Student: A lone arginine stands out among the many acidic residues of this mostly helical site, on a DUF222 domain-containing protein from Mycobacterium. The binder is a nanobody.

The target sequence is: MSAISEHRTATGVDDDLELLGEQITALRELGQRDDEVSDEQIYDFSIRWGTALAGRLRRLAHYSALGLLDAADEVGFHTLRKELNEVSTLIDRFKLSRPRLATEVSPSRRHLRTA

The starting nanobody is: EVQLVESGGGLVQAGGSLRLSCAASGFPFSVYDMGWYRQAPGKQRVVVASITYLGNTDYPDSVKGRFTISRDNAKNTVYLQMNSLKPEDTAVYYCAKLLLGRRGGFTHWGQGTQVTVSS

Predicted complex (target, then binder):
């Protein structure tokens, strides 16, 4: 009956992507200045980082799994996953919470290169 | 204040080449992803190249193999080498500072440089 996808987008995705992107940029900056920052500044950042992952990243992963992201938001989420992987050395160096999606590269359905 | 200044545009024959430059200032260039967008008359601004802060690049199929984005962090400069130019590449080209966000994530744009490809 309804051939129209009127309410396919989840709300708040743009804000989630933007905030997570800001955290990634801040982590990159921290990595270039880590000899100039205090343990307190690193700890404060780690709390913001962990909060963003637990709230916003988890929500985006949930929306993607349910097919609730439109095509543009899926591209944004895919880009975010690449950016998180690119900072994995910094995540380890500063002992930050690890994104689960960076560790989920082997879910059973993603073996498309089997031929 | 963030400033992005494009240069290197002009008129070129089909099949020719141009190299665009983007001088960046006002932010820690080396930790930001950068991109080039273009806007043809009457059309939406679209991405033609992106480069991460670590140098990994990405291109849409329409320009892959013909365009090359690069960066020089010592000079705070992003480049776009455009080869085998076609009339459909005619557009204003914009350098952009990438932030992850809505549908493309760019928050700062240059003034743009015109590229015109004649047949």
């Amino acid at each position: 009956m309804s051939a129209i996808s009127e309410h396919r987008t989840a709300t708040g995705v743009d804000d989630d992507l933007e905030l997570l992107g800001e955290q990634i940029t801040a982590l990159r900056e921290l990595g270039q200045r880590d000899d100039e920052v205090s343990d307190e500044q690193i700890y404060d950042f780690s709390i913001r980082w962990g909060t963003a992952l637990a709230g916003r990243l988890r929500r985006l992963a949930h929306y993607s799994a349910l097919g609730l992201l439109d095509a543009a938001d899926e591209v944004g989420f895919h880009t975010l996953r690449k950016e998180l992987n690119e900072v994995s050395t910094l995540i380890d160096r500063f002992k930050l919470s690890r994104p689960r999606l960076a560790t989920e590269v082997s879910p059973s359905r993603r073996h498309l290169r089997t031929a | 204040e963030v400033q992005l200044v494009e240069s290197g545009g002009g008129l070129v024959q089909a099949g020719g080449s141009l190299r665009l430059s983007c001088a960046a200032s006002g932010f820690p260039f080396s930790v930001y992803d950068m991109g080039w967008y273009r806007q043809a008359p009457g059309k939406q601004r679209v991405v033609v190249a992106s480069i991460t802060y670590l140098g990994n690049t990405d291109y849409p199929d329409s320009v892959k193999g013909r365009f090359t984005i690069s960066r020089d962090n010592a000079k705070n400069t992003v480049y776009l080498q455009m080869n085998s130019l076609k009339p459909e590449d005619t557009a204003v080209y914009y350098c952009a500072k990438l932030l992850l966000g809505r549908r493309g994530g760019f928050t700062h744009w240059g003034q743009g440089t015109q590229v015109t490809v004649s047949s």

How do they meet?

Tutor: Every structure and binding effect here is a prediction, and nothing has been measured. Numbering runs sequentially along each chain, with no antibody scheme. Your arginine is the target's Arg28. The binder's Val31 and Tyr53 lie against it, and Asp33 forms a salt bridge with it. The binder's CDR2 loop also meets target Glu86, while Leu100 in CDR3 rests on target Gly21, Thr79 and Leu80. Each step is built on and compared with the incumbent, the best design so far.

Student: What does D58E do in CDR2?

Tutor: It ranks about level with the start, which stays the incumbent. Binder Asp58 has no lasting contact, whereas the longer glutamate reaches target Lys82 for a salt bridge. Elsewhere, binder Leu100 gains target Thr25, and binder Arg103 loses target Asp70 and Ala72, so gains and losses may cancel.

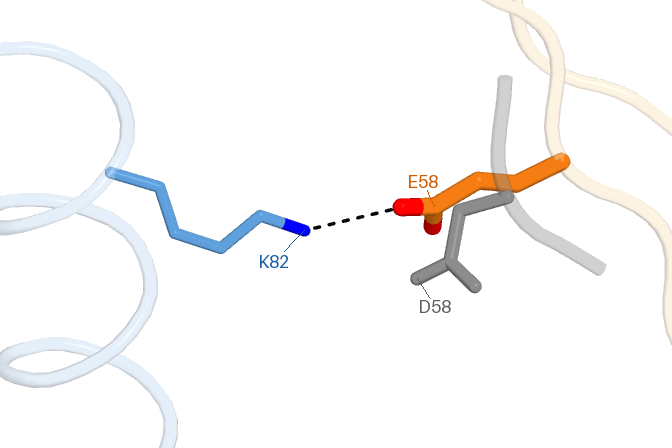
D58E is shown with the old side chain in gray, the new one in orange and target Lys82 in blue. In every panel, a dashed line is a polar contact in that particular model; the description keeps to bonds found in a majority of the models.

Student: And R102P, in CDR3?

Tutor: That ranks far lower. Binder Arg102 has no steady partner on the target, yet with proline the nanobody cannot be placed reliably. Proline restricts the backbone and may distort the loop, but the contacts do not explain the drop.

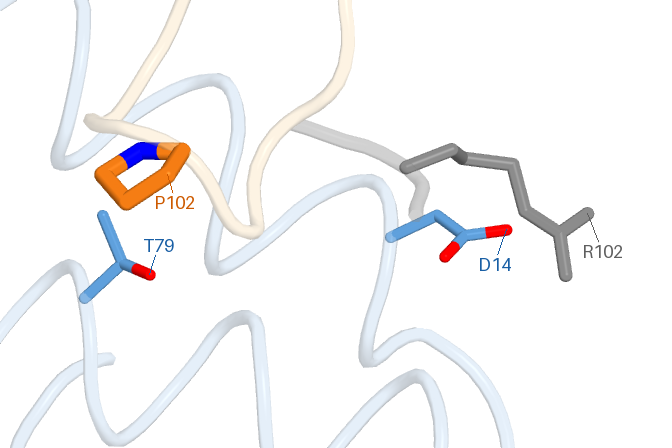
R102P is laid onto the earlier design's pose, near target Asp14 and Thr79.

Student: How about V31W+Y53W, across CDR1 and CDR2?

Tutor: The pair is less likely to bind, by the model. Binder Val31 fits against target Arg28, Glu29 and Gln32, with a backbone hydrogen bond to Arg28, which binder Tyr53 also touches. With the tryptophans, the pose becomes uncertain. They may crowd this patch, though neither swap can be blamed alone.

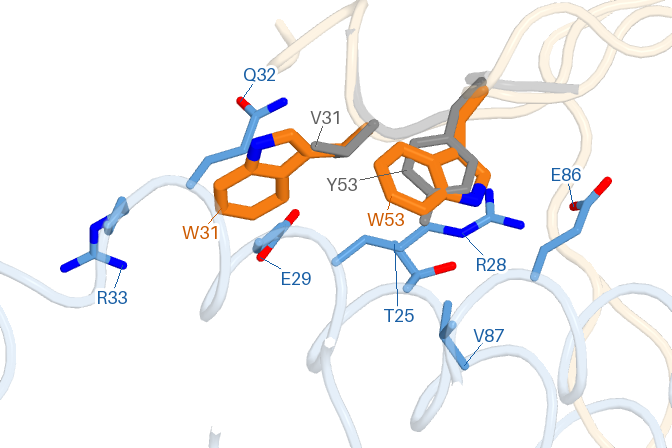
V31W+Y53W is overlaid on the earlier pose, with target residues including Arg28, Glu29, Gln32 and Glu86.

Student: What comes of Y53Q+L54N in CDR2?

Tutor: It ranks far lower. In the incumbent, Tyr53 leans on target Arg28 and Leu54 just grazes target Glu86, while the variant has no dependable placement. Trading a ring and a hydrophobic side chain for polar amides probably removes useful packing surface.

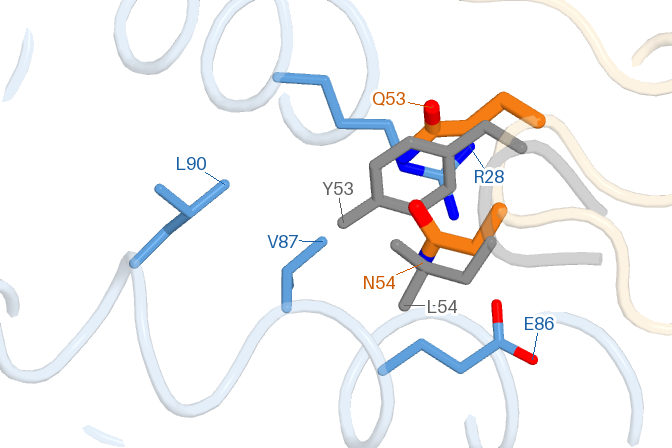
Y53Q+L54N appears with target Arg28, Glu86, Val87 and Leu90.

Student: How does R102L fare?

Tutor: It ranks lower, though the fall is smaller than with proline. Again the arginine has no persistent contact to lose, and the variant's position is unclear. Leucine lacks proline's backbone restriction, so the positive charge may matter near this acidic surface.

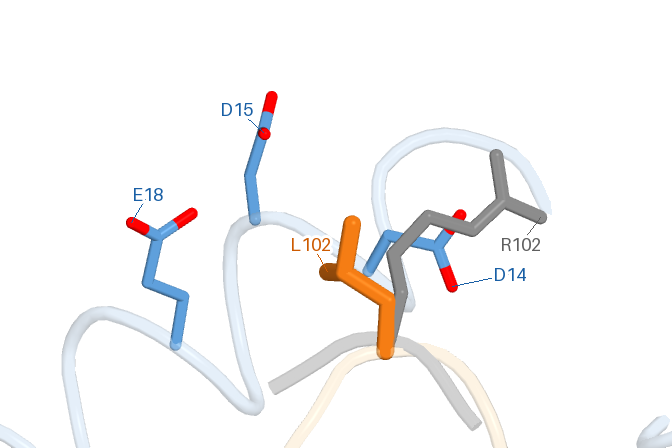
R102L is drawn with target Asp14, Asp15 and Glu18.

Student: And next door, R103K?

Tutor: The ranking hardly moves, and the start remains the incumbent. Binder Arg103 forms a salt bridge with target Asp70 and touches Ala72, whereas lysine only brushes target Asp14. That particular bridge seems dispensable, at least while the positive charge stays.

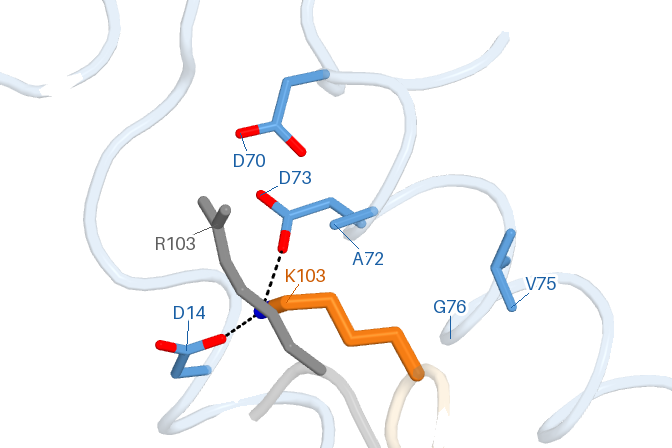
R103K is shown among target residues including Asp14, Asp70, Ala72 and Asp73.

Student: What about V31H+R102N?

Tutor: By the model, it is far less likely to bind, and no trustworthy pose emerges. Histidine puts a larger, polar ring where binder Val31 meets target Arg28, Glu29 and Gln32, and asparagine removes the charge of binder Arg102. Either or both could be responsible.

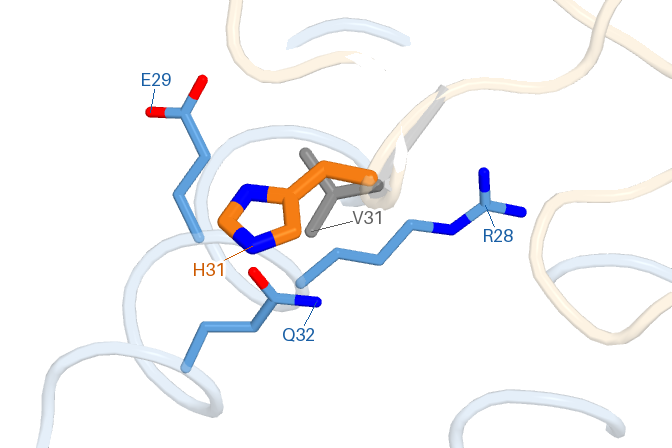
V31H is laid onto the earlier pose beside target Arg28, Glu29 and Gln32.

Student: What does D33N+T52S do, in CDR1 and CDR2?

Tutor: It ranks far higher and becomes the incumbent. Binder Asp33 pairs with target Arg28, but also sits close to target Glu83, another negative charge. Neutral Asn33 hydrogen bonds to both. At binder position 52, threonine's packing against target Glu86 gives way to a hydrogen bond from serine, and elsewhere binder Arg103 slips off target Ala72. Relief of charge repulsion is a plausible reason for the gain, but the swaps arrive together and their shares cannot be separated.

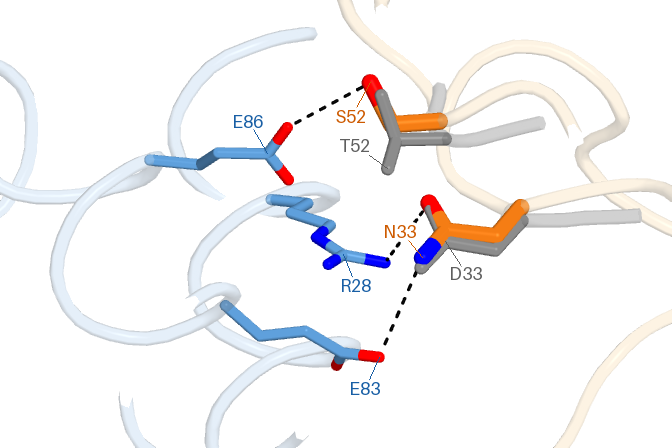
D33N+T52S appears with target Arg28, Glu83 and Glu86.

Student: On that background, how is Y32E+Y53N?

Tutor: It ranks far lower. Binder Tyr32 rests on target Thr25, and binder Tyr53 now contacts target Arg28 and Val87 and hydrogen bonds to the backbone of Glu86. The variant has no convincing pose. Losing both rings may cost packing, and the added acid may be unwelcome near target Glu29.

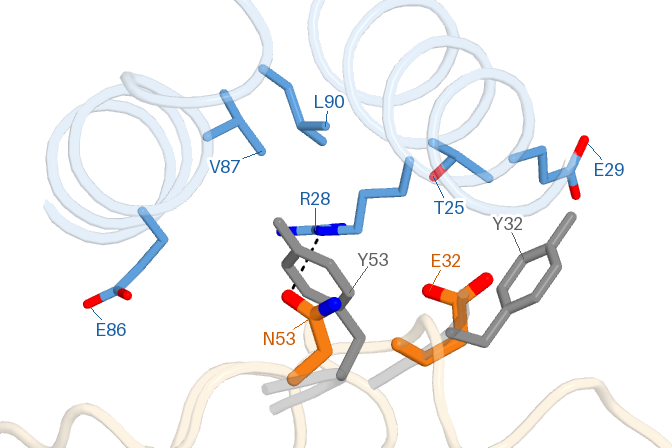
Y32E+Y53N is drawn with target residues including Thr25, Arg28, Glu29 and Val87.

Student: What does D58E do in this incumbent?

Tutor: Once more the rank is essentially unchanged, and the swap is left behind. Glutamate again bridges to target Lys82 where aspartate has no steady contact. An exposed salt bridge often gains little over leaving both charges in water, which could account for both steps.

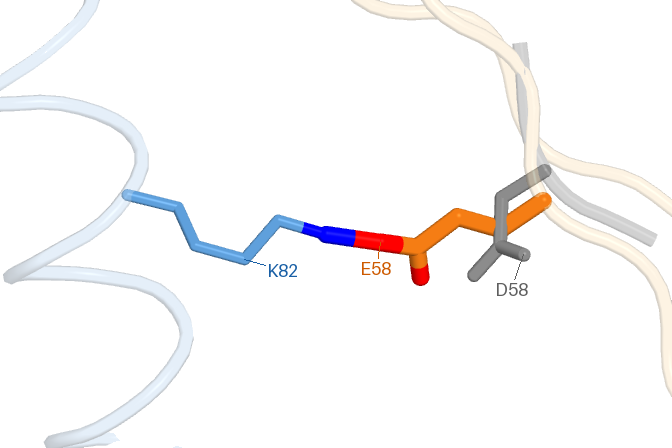
D58E is shown beside target Lys82.

Student: And T107N, in CDR3?

Tutor: This one ranks higher and is carried forward. Neither threonine nor asparagine holds a contact with the target. Binder Arg103 regains target Ala72, while binder Leu100 loses target Gly21. An indirect effect on loop shape is possible, but the contacts offer no clear cause.

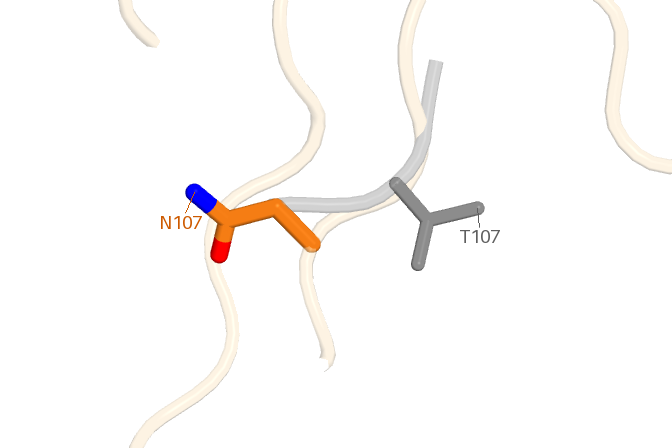
T107N is shown with no target residue close enough to draw.

Student: What happens with G101L in the same loop?

Tutor: The model makes it far less likely to bind. Binder Gly101 only skims target Asp14 and Leu17, whereas leucine presses against Leu17, Gly21, Thr79 and Leu80. Its neighbor Leu100 leaves target Leu17 and Thr79 for Gly21, Ile24 and Arg28, and binder Tyr53 loses target Val87. The new leucine appears to compete with Leu100 for space, and the loop may also need glycine's flexibility.

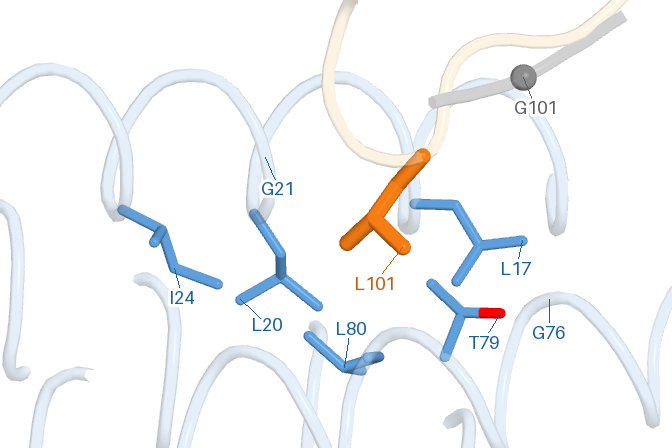
G101L is shown with the old binder laid onto the new pose, near target residues including Leu17, Gly21, Thr79 and Leu80.

Student: How about F106L, also in CDR3?

Tutor: It ranks higher and takes over as incumbent. Leucine lies against target Glu18, as phenylalanine does, so the contact changes are elsewhere. Binder Leu100 recovers target Gly21, and binder Arg102 now forms salt bridges with target Asp15 and Glu18. The smaller side chain may let the loop settle against that acidic patch.

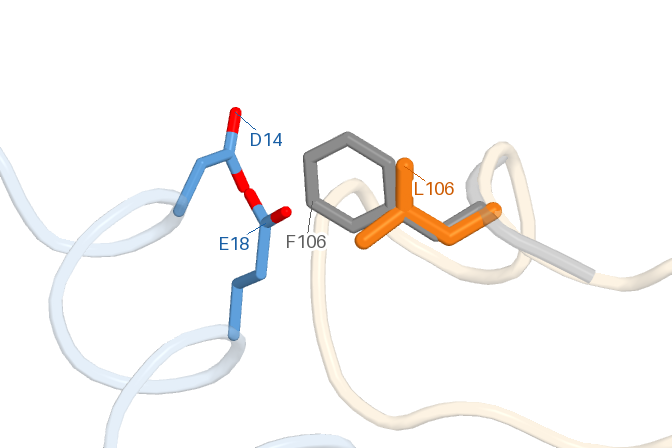
F106L appears with target Asp14 and Glu18.

Student: What does Y53H do on its own?

Tutor: It ranks far lower. Binder Tyr53 lies against target Arg28 and Val87, and with histidine the complex has no reliable arrangement. This step isolates the position, and suggests that a smaller, more polar ring cannot supply tyrosine's packing.

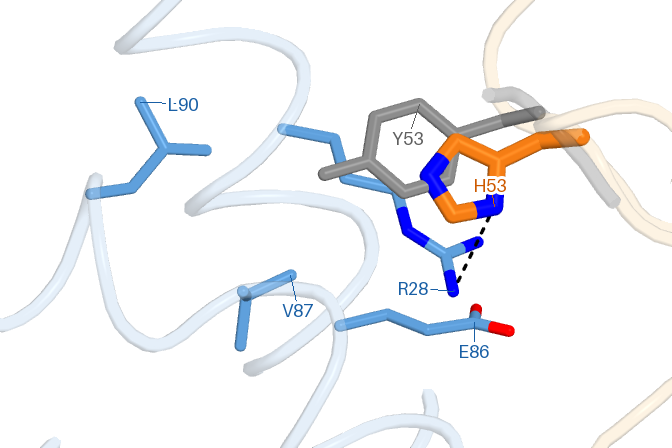
Y53H is drawn with target Arg28, Glu86, Val87 and Leu90.

Student: And V31D, in CDR1?

Tutor: Binding is far less likely, by the model. Valine's fit against target Arg28, Glu29 and Gln32 gives way to an uncertain pose. Aspartate might look like a partner for the arginine, but it probably sacrifices nonpolar contact while bringing a negative charge close to Glu29.

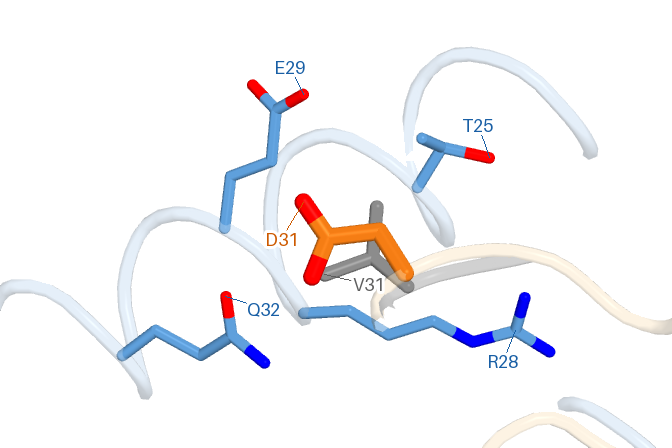
V31D is overlaid on the earlier pose, with target Thr25, Arg28, Glu29 and Gln32.

Student: How does N56R fare in CDR2?

Tutor: It ranks far lower. Binder Asn56 hydrogen bonds to target Glu86, and arginine makes a salt bridge with the same residue. That looks favorable, so the contacts leave the result unexplained. Confining a long, charged side chain here may cost more than the bridge returns.

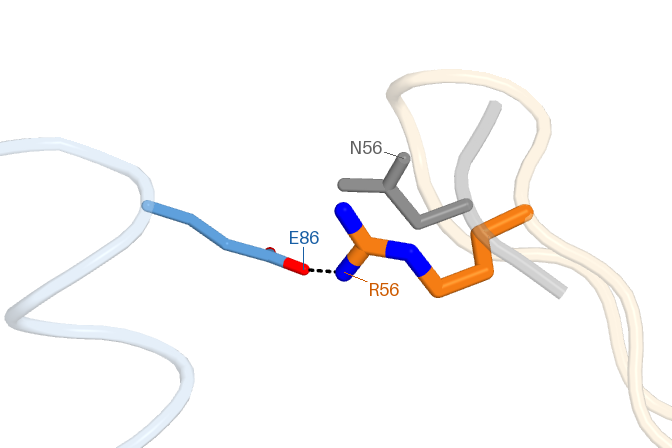
N56R is shown beside target Glu86.

Student: What about V31T+L100N?

Tutor: That pair ranks far below the incumbent and cannot be positioned with confidence. Binder Leu100 sits on target Gly21, Thr79, Leu80 and Glu83, while binder Val31 covers the patch around target Arg28. Both swaps roughly preserve size and add polarity, which suggests that at least one position needs to be nonpolar.

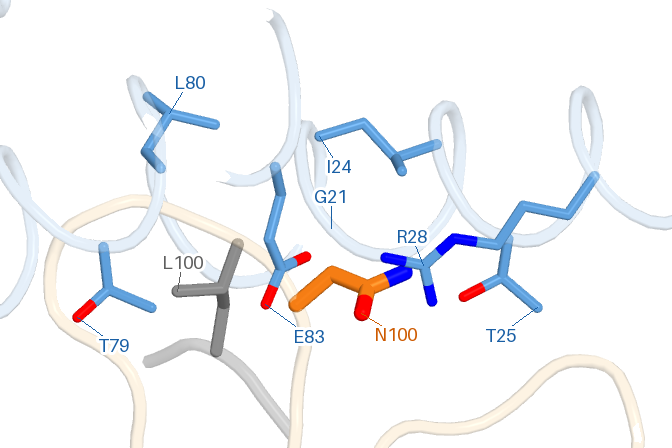
L100N is laid onto the earlier pose, among target residues including Gly21, Thr79, Leu80 and Glu83.

Student: And Y32T+L100M?

Tutor: It is far less likely to bind, by the model. Methionine keeps leucine's contacts and adds target Leu17. Binder Thr32, however, only grazes target Arg28, where tyrosine rests on Thr25, and binder Leu54 and Asn56 both lose target Glu86. The missing ring may unsettle the interface, but methionine could contribute too.

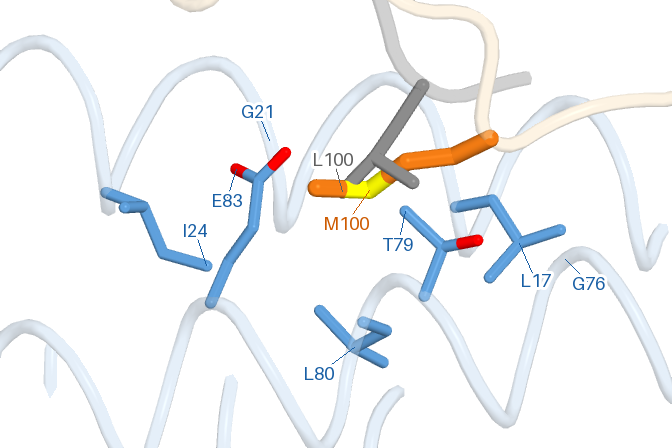
L100M appears with target residues including Leu17, Gly21, Thr79, Leu80 and Glu83.

Student: Which design is best overall?

Tutor: The one carrying D33N+T52S+F106L+T107N, which ranks far higher than the start and has a confidently predicted interface.

Its sequence is: EVQLVESGGGLVQAGGSLRLSCAASGFPFSVYNMGWYRQAPGKQRVVVASISYLGNTDYPDSVKGRFTISRDNAKNTVYLQMNSLKPEDTAVYYCAKLLLGRRGGLNHWGQGTQVTVSS

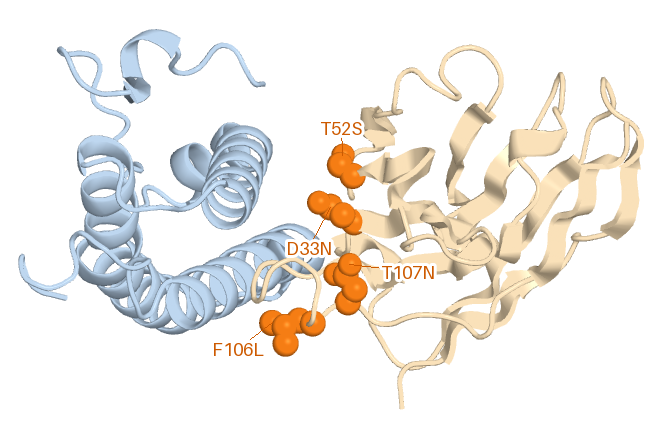
The whole final complex has the target in pale blue and the binder in pale orange, with side chains that differ from the start as orange spheres.

Student: So what does this target want from a binder?

Tutor: Around target Arg28, the predictions favor a compact nonpolar Val31 and a full tyrosine ring at binder position 53. Alongside them, binder Tyr32 rests on target Thr25 and binder Ser30 hydrogen bonds to target Gln32. Facing target Glu83 and Glu86, they favor small, neutral hydrogen bonders: Asn33, Ser52 and Asn56.

In CDR3, they favor a hydrophobic Leu100 against target Gly21, Thr79 and Leu80, with glycine beside it, leucine at 106 and asparagine at 107. Positive side chains suit the acidic patches nearby, with binder Arg102 meeting target Asp15 and Glu18, and binder Arg103 meeting target Asp70 and Asp73, although lysine is tolerated at 103 in the starting design.

They disfavor an acid at binder position 31, histidine at 53, arginine at 56, leucine at 101 and the loss of Arg102. An extra salt bridge or more packing is not enough by itself to improve predicted binding.